Scientist: What surface of the target does this nanobody cover?

Colleague: A strand, its flanking loops and parts of two helices on a Roadblock/LAMTOR2 domain-containing protein from Desulfomonile tiedjei. All structures and outcomes here are computed predictions, untested by experiment.

Scientist: The target sequence is: MADLVLTKQSLDRIDEILGNLLGRSGAHTVLLIDKAGQLISFQGSMDQEKVASLAALTAANYGATTAIARLFGEEEFTLLFHKGKVENIHFSNVGDEYLMITIFNNNTHLGLVRLEVRKGLEEIEAMFAENLRQWFNT

The starting nanobody is: QVQLVESGGGLVRPGGSLRLSCAASGSTFGIRYMGWYRQAPGKQRELVARISSAGNTYYADSVKGRFTISRDNAKNAVYLQMNSLKPEDTAVYYCNAFKVLGPVEDYWGQGTQVTVSS

Structure prediction before any mutation:
């Protein structure tokens, strides 16, 4: 079922969206992953070996954080963000099945990152909605 | 199993140009990213340039404006045009191919020497 949404055309479009997001946000790395930790697409300066490891770790982190949110009666936290001394990590849902992970340092700030991530999410979700309409109309 | 074969390395004077080529063979279906890394003696391997199957590119700051990566998806080949070469570009250059979706698979060539010297 999920594999039917991730066509070559969809992957190429996602790649373009992540590239634009990276350039506008000032972040140095962005990933799209599924919630099992499978790497779907990425852009930026980080080595692909580290990106693959990060995909697995951030998916697990998100799952644990969501479980914590549910103990408080929340479906999820509205902002999930790890602030380091130098490196920062922002988490965002993309639909129900995917996560966008954006990694940035002091060359930018959370406000701009959140703004550009929201724009990228809207583009990806619009793409998924169009694919779903085509699925039902076949 | 993917096999990567680099070519085009050599000795060149500062300011010169070289074009590296790399072809992937074997089970090449699903290679999303191809790129070039380099390693100078005593230094860690570093990413030089990466290109996705969609043509989206990334360049290390040290090579921006001088190097151009390109890709032929039908041949599963990647190319690095290196202009305005500097002694600091001297390194072994490695071709890389990277699959995503399912198990992440990371493939490396044997490397080709690039030497920039007077």
């Amino acid at each position: 079922m999920a594999d039917l949404v991730l066509t070559k055309q969809s992957l190429d479009r996602i790649d373009e969206i992540l590239g634009n997001l990276l350039g506008r946000s000032g972040a140095h790395t962005v990933l799209l992953i599924d919630k099992a930790g499978q790497l779907i697409s990425f852009q930026g300066s980080m080595d692909q070996e580290k990106v693959a490891s990060l995909a697995a770790l951030t998916a697990a982190n998100y799952g644990a954080t969501t479980a914590i949110a549910r103990l408080f009666g929340e479906e999820e936290f509205t902002l999930l963000f790890h602030k380091g001394k130098v490196e920062n990590i922002h988490f965002s849902n993309v639909g129900d099945e995917y996560l966008m992970i954006t990694i940035f340092n002091n060359n930018t700030h959370l406000g701009l990152v959140r703004l550009e991530v929201r724009k990228g999410l809207e583009e990806i979700e619009a793409m998924f909605a169009e694919n779903l309409r085509q699925w039902f109309n076949t | 199993q993917v096999q990567l074969v680099e070519s085009g390395g050599g000795l060149v004077r500062p300011g010169g140009s070289l074009r590296l080529s790399c072809a992937a063979s074997g089970s090449t279906f699903g290679i999303r990213y191809m790129g070039w890394y380099r390693q100078a003696p005593g230094k860690q391997r570093e990413l030089v340039a990466r290109i996705s199957s969609a043509g989206n590119t990334y360049y290390a700051d040290s090579v921006k404006g001088r190097f151009t990566i390109s890709r032929d998806n039908a041949k599963n080949a990647v190319y690095l045009q290196m202009n305005s070469l500097k002694p600091e570009d001297t390194a072994v250059y490695y071709c890389n191919a990277f699959k995503v979706l399912g198990p992440v698979e990371d493939y490396w060539g044997q490397g080709t020497q690039v030497t920039v010297s007077s």

Numbering runs sequentially along each chain, without an antibody scheme. The first step is A54Y/V104A. Is binding up, down or flat?

Colleague: Predicted to be far down. In the starting binder, Ala54 in CDR2 rests on target Asp12, and Val104 in CDR3 on target Ala52. The variant has no reliable pose, so its contacts cannot explain the loss.

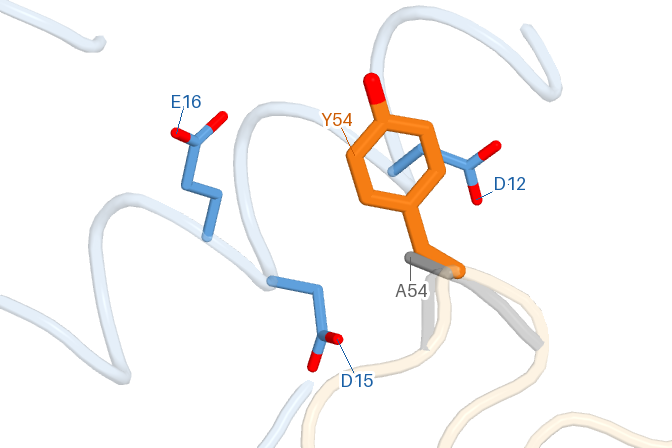
A54Y overlaid on the earlier pose near target Asp12, Asp15 and Glu16, with the old side chain gray, the new one orange and target residues blue. These views use one predicted model apiece and draw its polar contacts as dashes; a bond that most other predictions lack is treated as absent in the text.

Scientist: What does A54Y alone do to target engagement?

Colleague: Probably weakens it greatly, again leaving the pose uncertain. Replacing the small methyl beside target Asp12 with a bulky ring is enough to hurt this design, even without V104A.

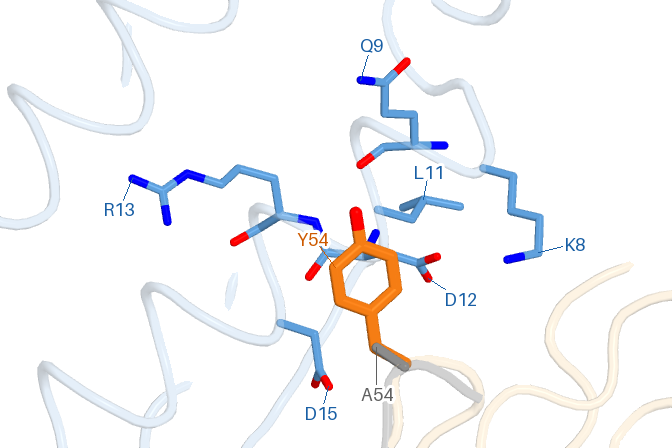
A54Y overlaid on the earlier pose, near target Lys8, Leu11, Asp12 and Asp15.

Scientist: Which binds more tightly, the S52D variant or the current lead?

Colleague: The lead, by a wide predicted margin. Its Ser52 in CDR2 only grazes target Asp15. An added carboxylate might repel that acid in this setting, but there is no dependable pose to show it.

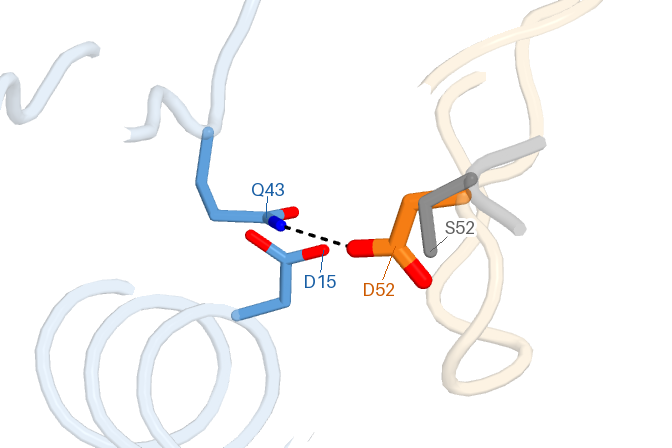
S52D beside target Asp15 and Gln43.

Scientist: Would Y33F/A54M mature affinity?

Colleague: No, predicted affinity erodes badly. Binder Tyr33 in CDR1 lies against target Phe42 and hydrogen-bonds to its backbone and to Ser41. Phenylalanine lacks the hydroxyl for such bonds, while methionine adds bulk near target Asp12. Either could matter, as the variant cannot be placed confidently.

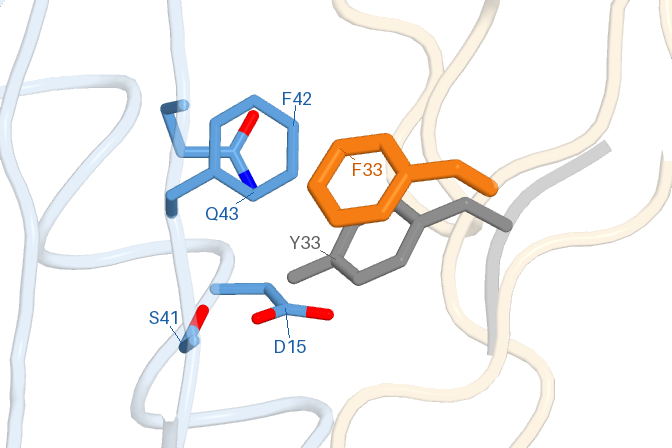
Y33F near target Ser41, Phe42 and Gln43.

Scientist: Suppose I'm ordering Y33K/D106L. Does it bind better or worse?

Colleague: Much worse in the prediction, with no settled pose. Lysine removes the binder's ring from target Phe42. Leucine in CDR3 removes a negative charge near target Glu49, but cannot make binder Asp106's hydrogen bond to target Gln48. The effects can't be separated.

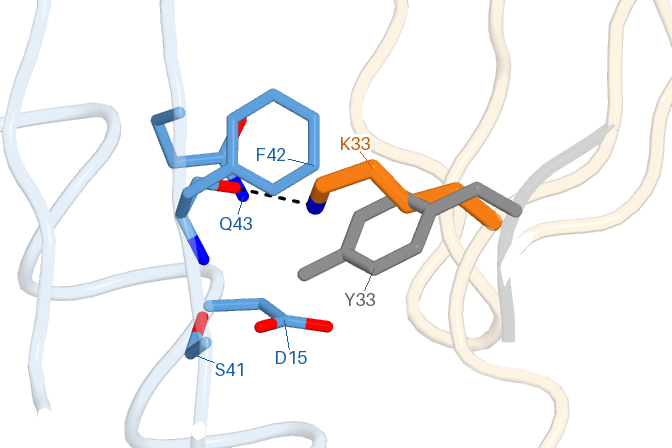
Y33K near target Ser41, Phe42 and Gln43.

Scientist: Up, down or flat for R32I/Y58T?

Colleague: Modelled binding is sharply down. Binder Arg32 in CDR1 forms a salt bridge with target Asp12 and a hydrogen bond to the Leu11 backbone, while binder Tyr58 in CDR2 covers target Gly44 and Ser45. Losing the charge or the ring could be costly, though the new arrangement is unclear.

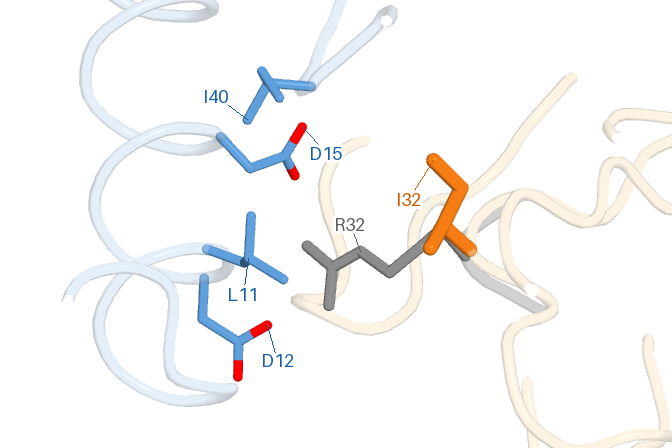
R32I overlaid on the earlier pose, near target Leu11, Asp12, Asp15 and Ile40.

Scientist: What consequence do you expect from N96Q?

Colleague: Probably much weaker engagement. Binder Asn96 in CDR3 hydrogen-bonds to target Gln48. Glutamine carries the same amide one carbon farther out, perhaps too far to fit, although no trustworthy pose emerges. The starting design is still the current lead.

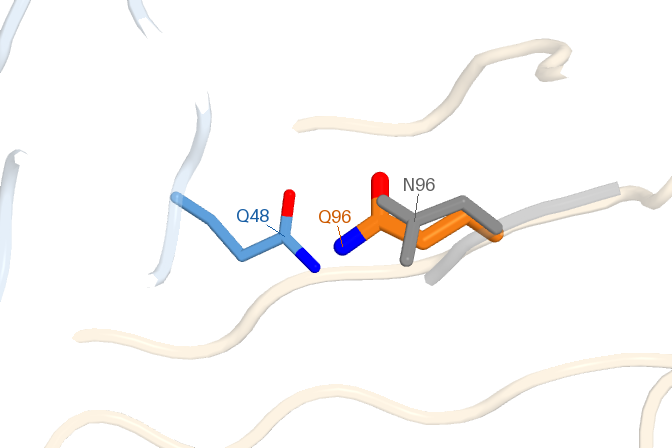
N96Q beside target Gln48.

Scientist: Compare A54Y/D106S with the current lead. Which binds more tightly?

Colleague: The variant is predicted to, by far, and becomes the current lead. Where alanine touched only target Asp12, binder Tyr54 spreads across Asp12, Asp15 and Glu16 and hydrogen-bonds to Glu16. Binder Ser106 keeps the bond to target Gln48 without putting a like charge beside Glu49. Binder Asn56 also gains contact with target Gln43.

Since A54Y alone was harmful, D106S makes the difference here, perhaps by relieving repulsion so the tyrosine can settle. That doesn't tell us how D106S would fare alone.

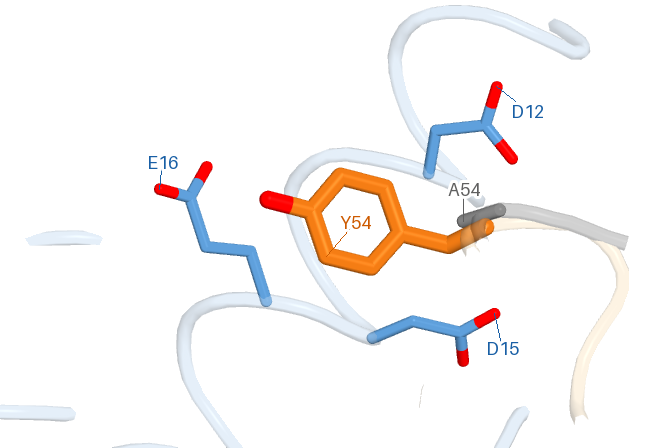
A54Y beside target Asp12, Asp15 and Glu16.

Scientist: Would Y58I/L101S be a better or worse order than that lead?

Colleague: Worse; computed binding drops steeply. Binder Ile58 reaches target Gly44 but loses Ser45. In CDR3, Leu101 nestled against target Leu11 and Ile40 and paired its backbone with Leu39, whereas serine makes no lasting contact. Neighbouring binder Val100 and Gly102 lose contacts too, suggesting a loosened loop, though both edits may contribute.

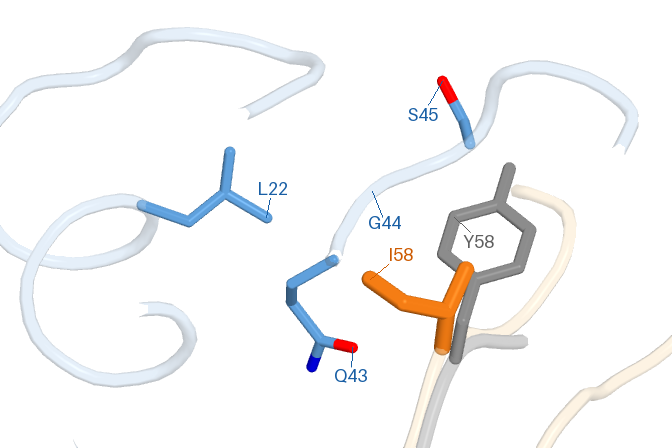
Y58I near target Gln43, Gly44 and Ser45.

Scientist: Which way does Y54R move binding?

Colleague: Far down, by prediction. Arginine might seem suited to three target acids, but it gives up the tyrosine ring lying across them, and no convincing pose results. Opposite charge alone appears insufficient here.

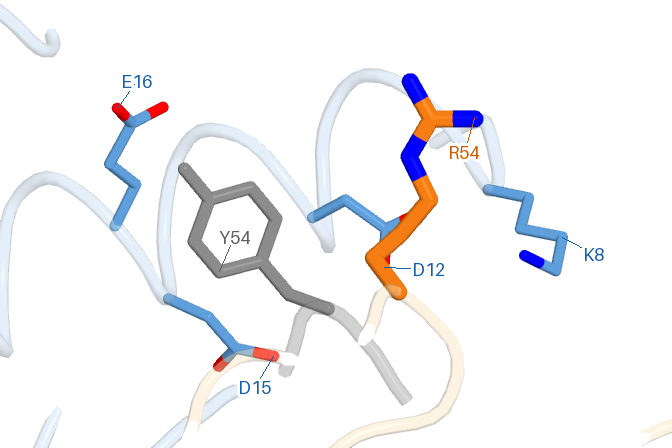
Y54R near target Lys8, Asp12, Asp15 and Glu16.

Scientist: How does Y54F/N96S affect engagement?

Colleague: Probably little change, so the lead stays. Binder Phe54 touches only target Asp12, Ser96 scarcely reaches target Gln48, and binder Arg32 loses its salt bridge. New contacts may compensate: Arg32 bonds to the backbone of target Ile40, framework Tyr37 to that of target Gln48, and framework Leu47 meets target Ser45.

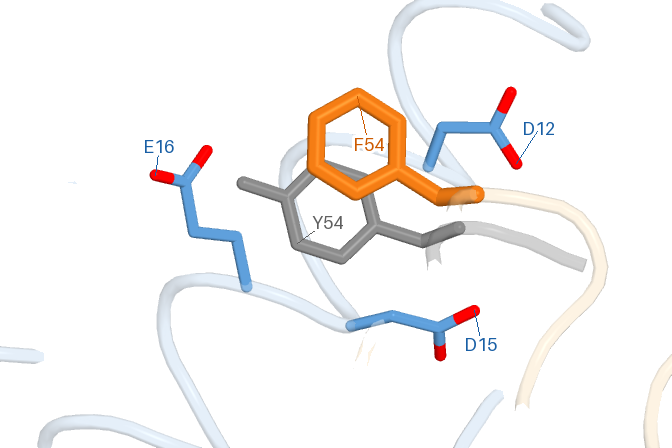
Y54F beside target Asp12, Asp15 and Glu16.

Scientist: Which holds the target more tightly, V104A or the current lead?

Colleague: V104A is predicted to, and it is carried forward. Alanine gives up most of valine's contact with target Ala52, but binder Ser106 gains a hydrogen bond to target Glu49. The smaller side chain may let CDR3 sit more favorably against that helix.

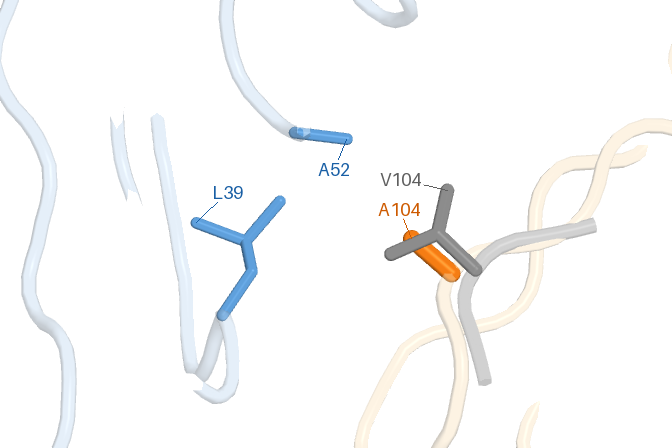
V104A near target Leu39 and Ala52.

Scientist: Is F98H an affinity-maturing edit?

Colleague: No, it severely erodes modelled affinity. Binder Phe98 in CDR3 sits among target Leu39, Phe42 and Gln48, and histidine retains only Gln48. Binder Ser106 also loses both hydrogen bonds, and Leu101 leaves target Ile40. A smaller, more polar ring seems a poor match for this greasy patch.

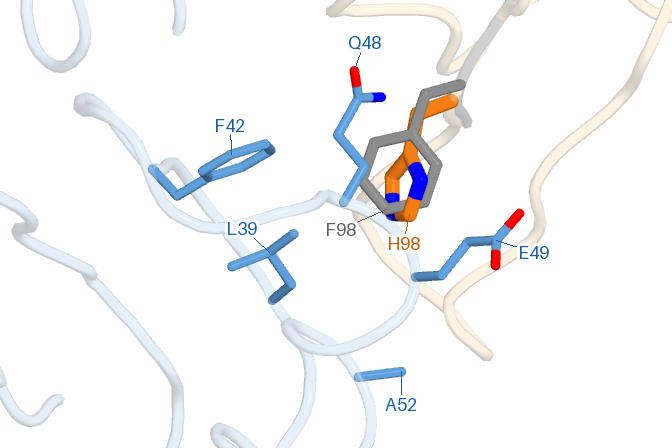
F98H near target Leu39, Phe42 and Gln48.

Scientist: If I order Y54E/L101F, should I expect better or worse binding?

Colleague: Expect much worse. Binder Glu54 puts a negative charge against target Asp12 and Asp15 and loses Glu16. Binder Phe101 touches target Leu6 and Leu11 but gives up Ile40 and the backbone bond to Leu39. Repulsion, an ill-fitting ring or both could be responsible.

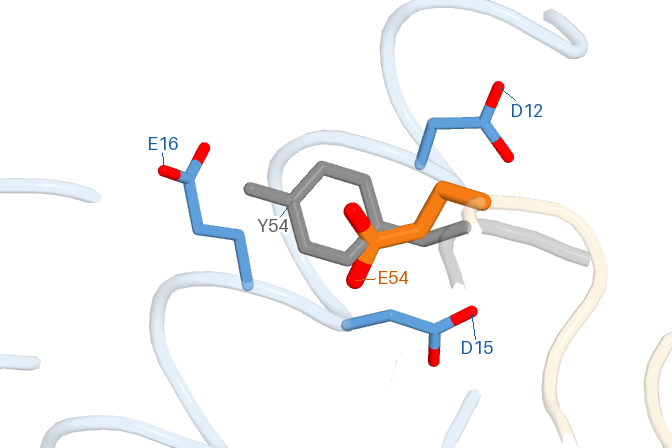
Y54E beside target Asp12, Asp15 and Glu16.

Scientist: Up, down or flat with S52D/S53G?

Colleague: Predicted binding is up, making this the current lead. Both CDR2 serines only brushed the target. Now binder Asp52 hydrogen-bonds to target Gln43 and rests against Asp15 despite their like charges, while binder Gly53 and Tyr54 use their backbones to bond to that same Asp15. Binder Arg50 loses its bond to target Met46.

S52D alone hurt the starting design. Glycine's flexibility may let the loop accommodate it, but the edits adopted in between could also matter.

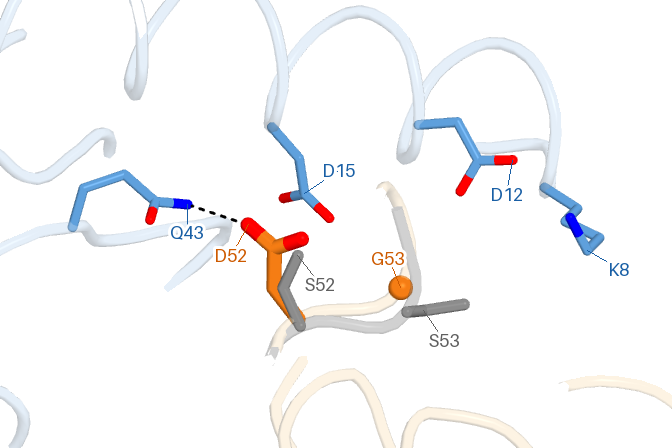
S52D/S53G near target Lys8, Asp12, Asp15 and Gln43.

Scientist: What would Y33H/Y58H do to engagement?

Colleague: Probably weaken it. Binder His33 keeps the contacts with target Phe42 but loses the bond to Ser41, and binder His58 keeps target Ser45 but loses Gly44. The backbone bond from binder Tyr54 to target Asp15 also goes. Histidine may lack the reach at either position or both.

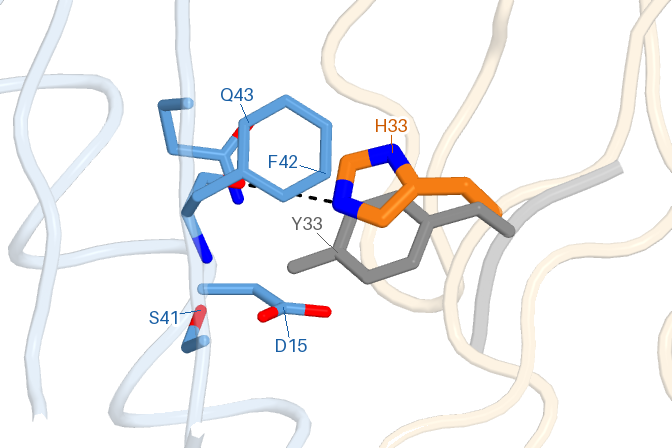
Y33H near target Ser41, Phe42 and Gln43.

Scientist: Which design comes out best overall?

Colleague: The one carrying S52D/S53G/A54Y/V104A/D106S, with a confidently modelled interface and far better predicted binding than the start. Its sequence is: QVQLVESGGGLVRPGGSLRLSCAASGSTFGIRYMGWYRQAPGKQRELVARIDGYGNTYYADSVKGRFTISRDNAKNAVYLQMNSLKPEDTAVYYCNAFKVLGPAESYWGQGTQVTVSS

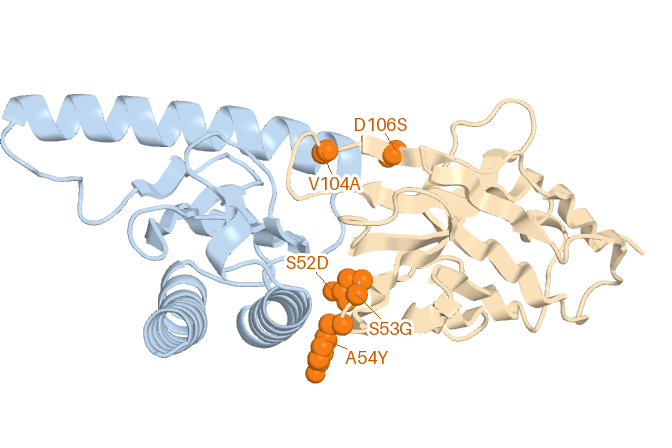
The whole final complex, with the target pale blue, the binder pale orange and side chains that differ from the start as orange spheres.

Scientist: So what does this target want from a binder?

Colleague: The predictions favor hydrophobic contact around the target's strand: binder Phe98 on target Leu39 and Phe42, and binder Leu101 on target Leu11 and Ile40. They also favor keeping the binder's positive Arg32 and its tyrosines at 33 and 58, though the evidence for those three and Leu101 comes from paired edits.

Against the target's acidic first helix, they favor an aromatic ring at binder position 54, and Asp52 together with Gly53, where the loop's backbone can bond to target Asp15. Near target Gln48 and Glu49, they favor small neutral binder residues: Asn96 or perhaps serine, Ala104 and Ser106.

In the binder, they argue against a charge at 54, a longer amide at 96 and a polar ring at 98. They also warn against transplanting edits singly, since Tyr54 is favored only alongside Ser106, and Asp52 only in the design that also has Gly53.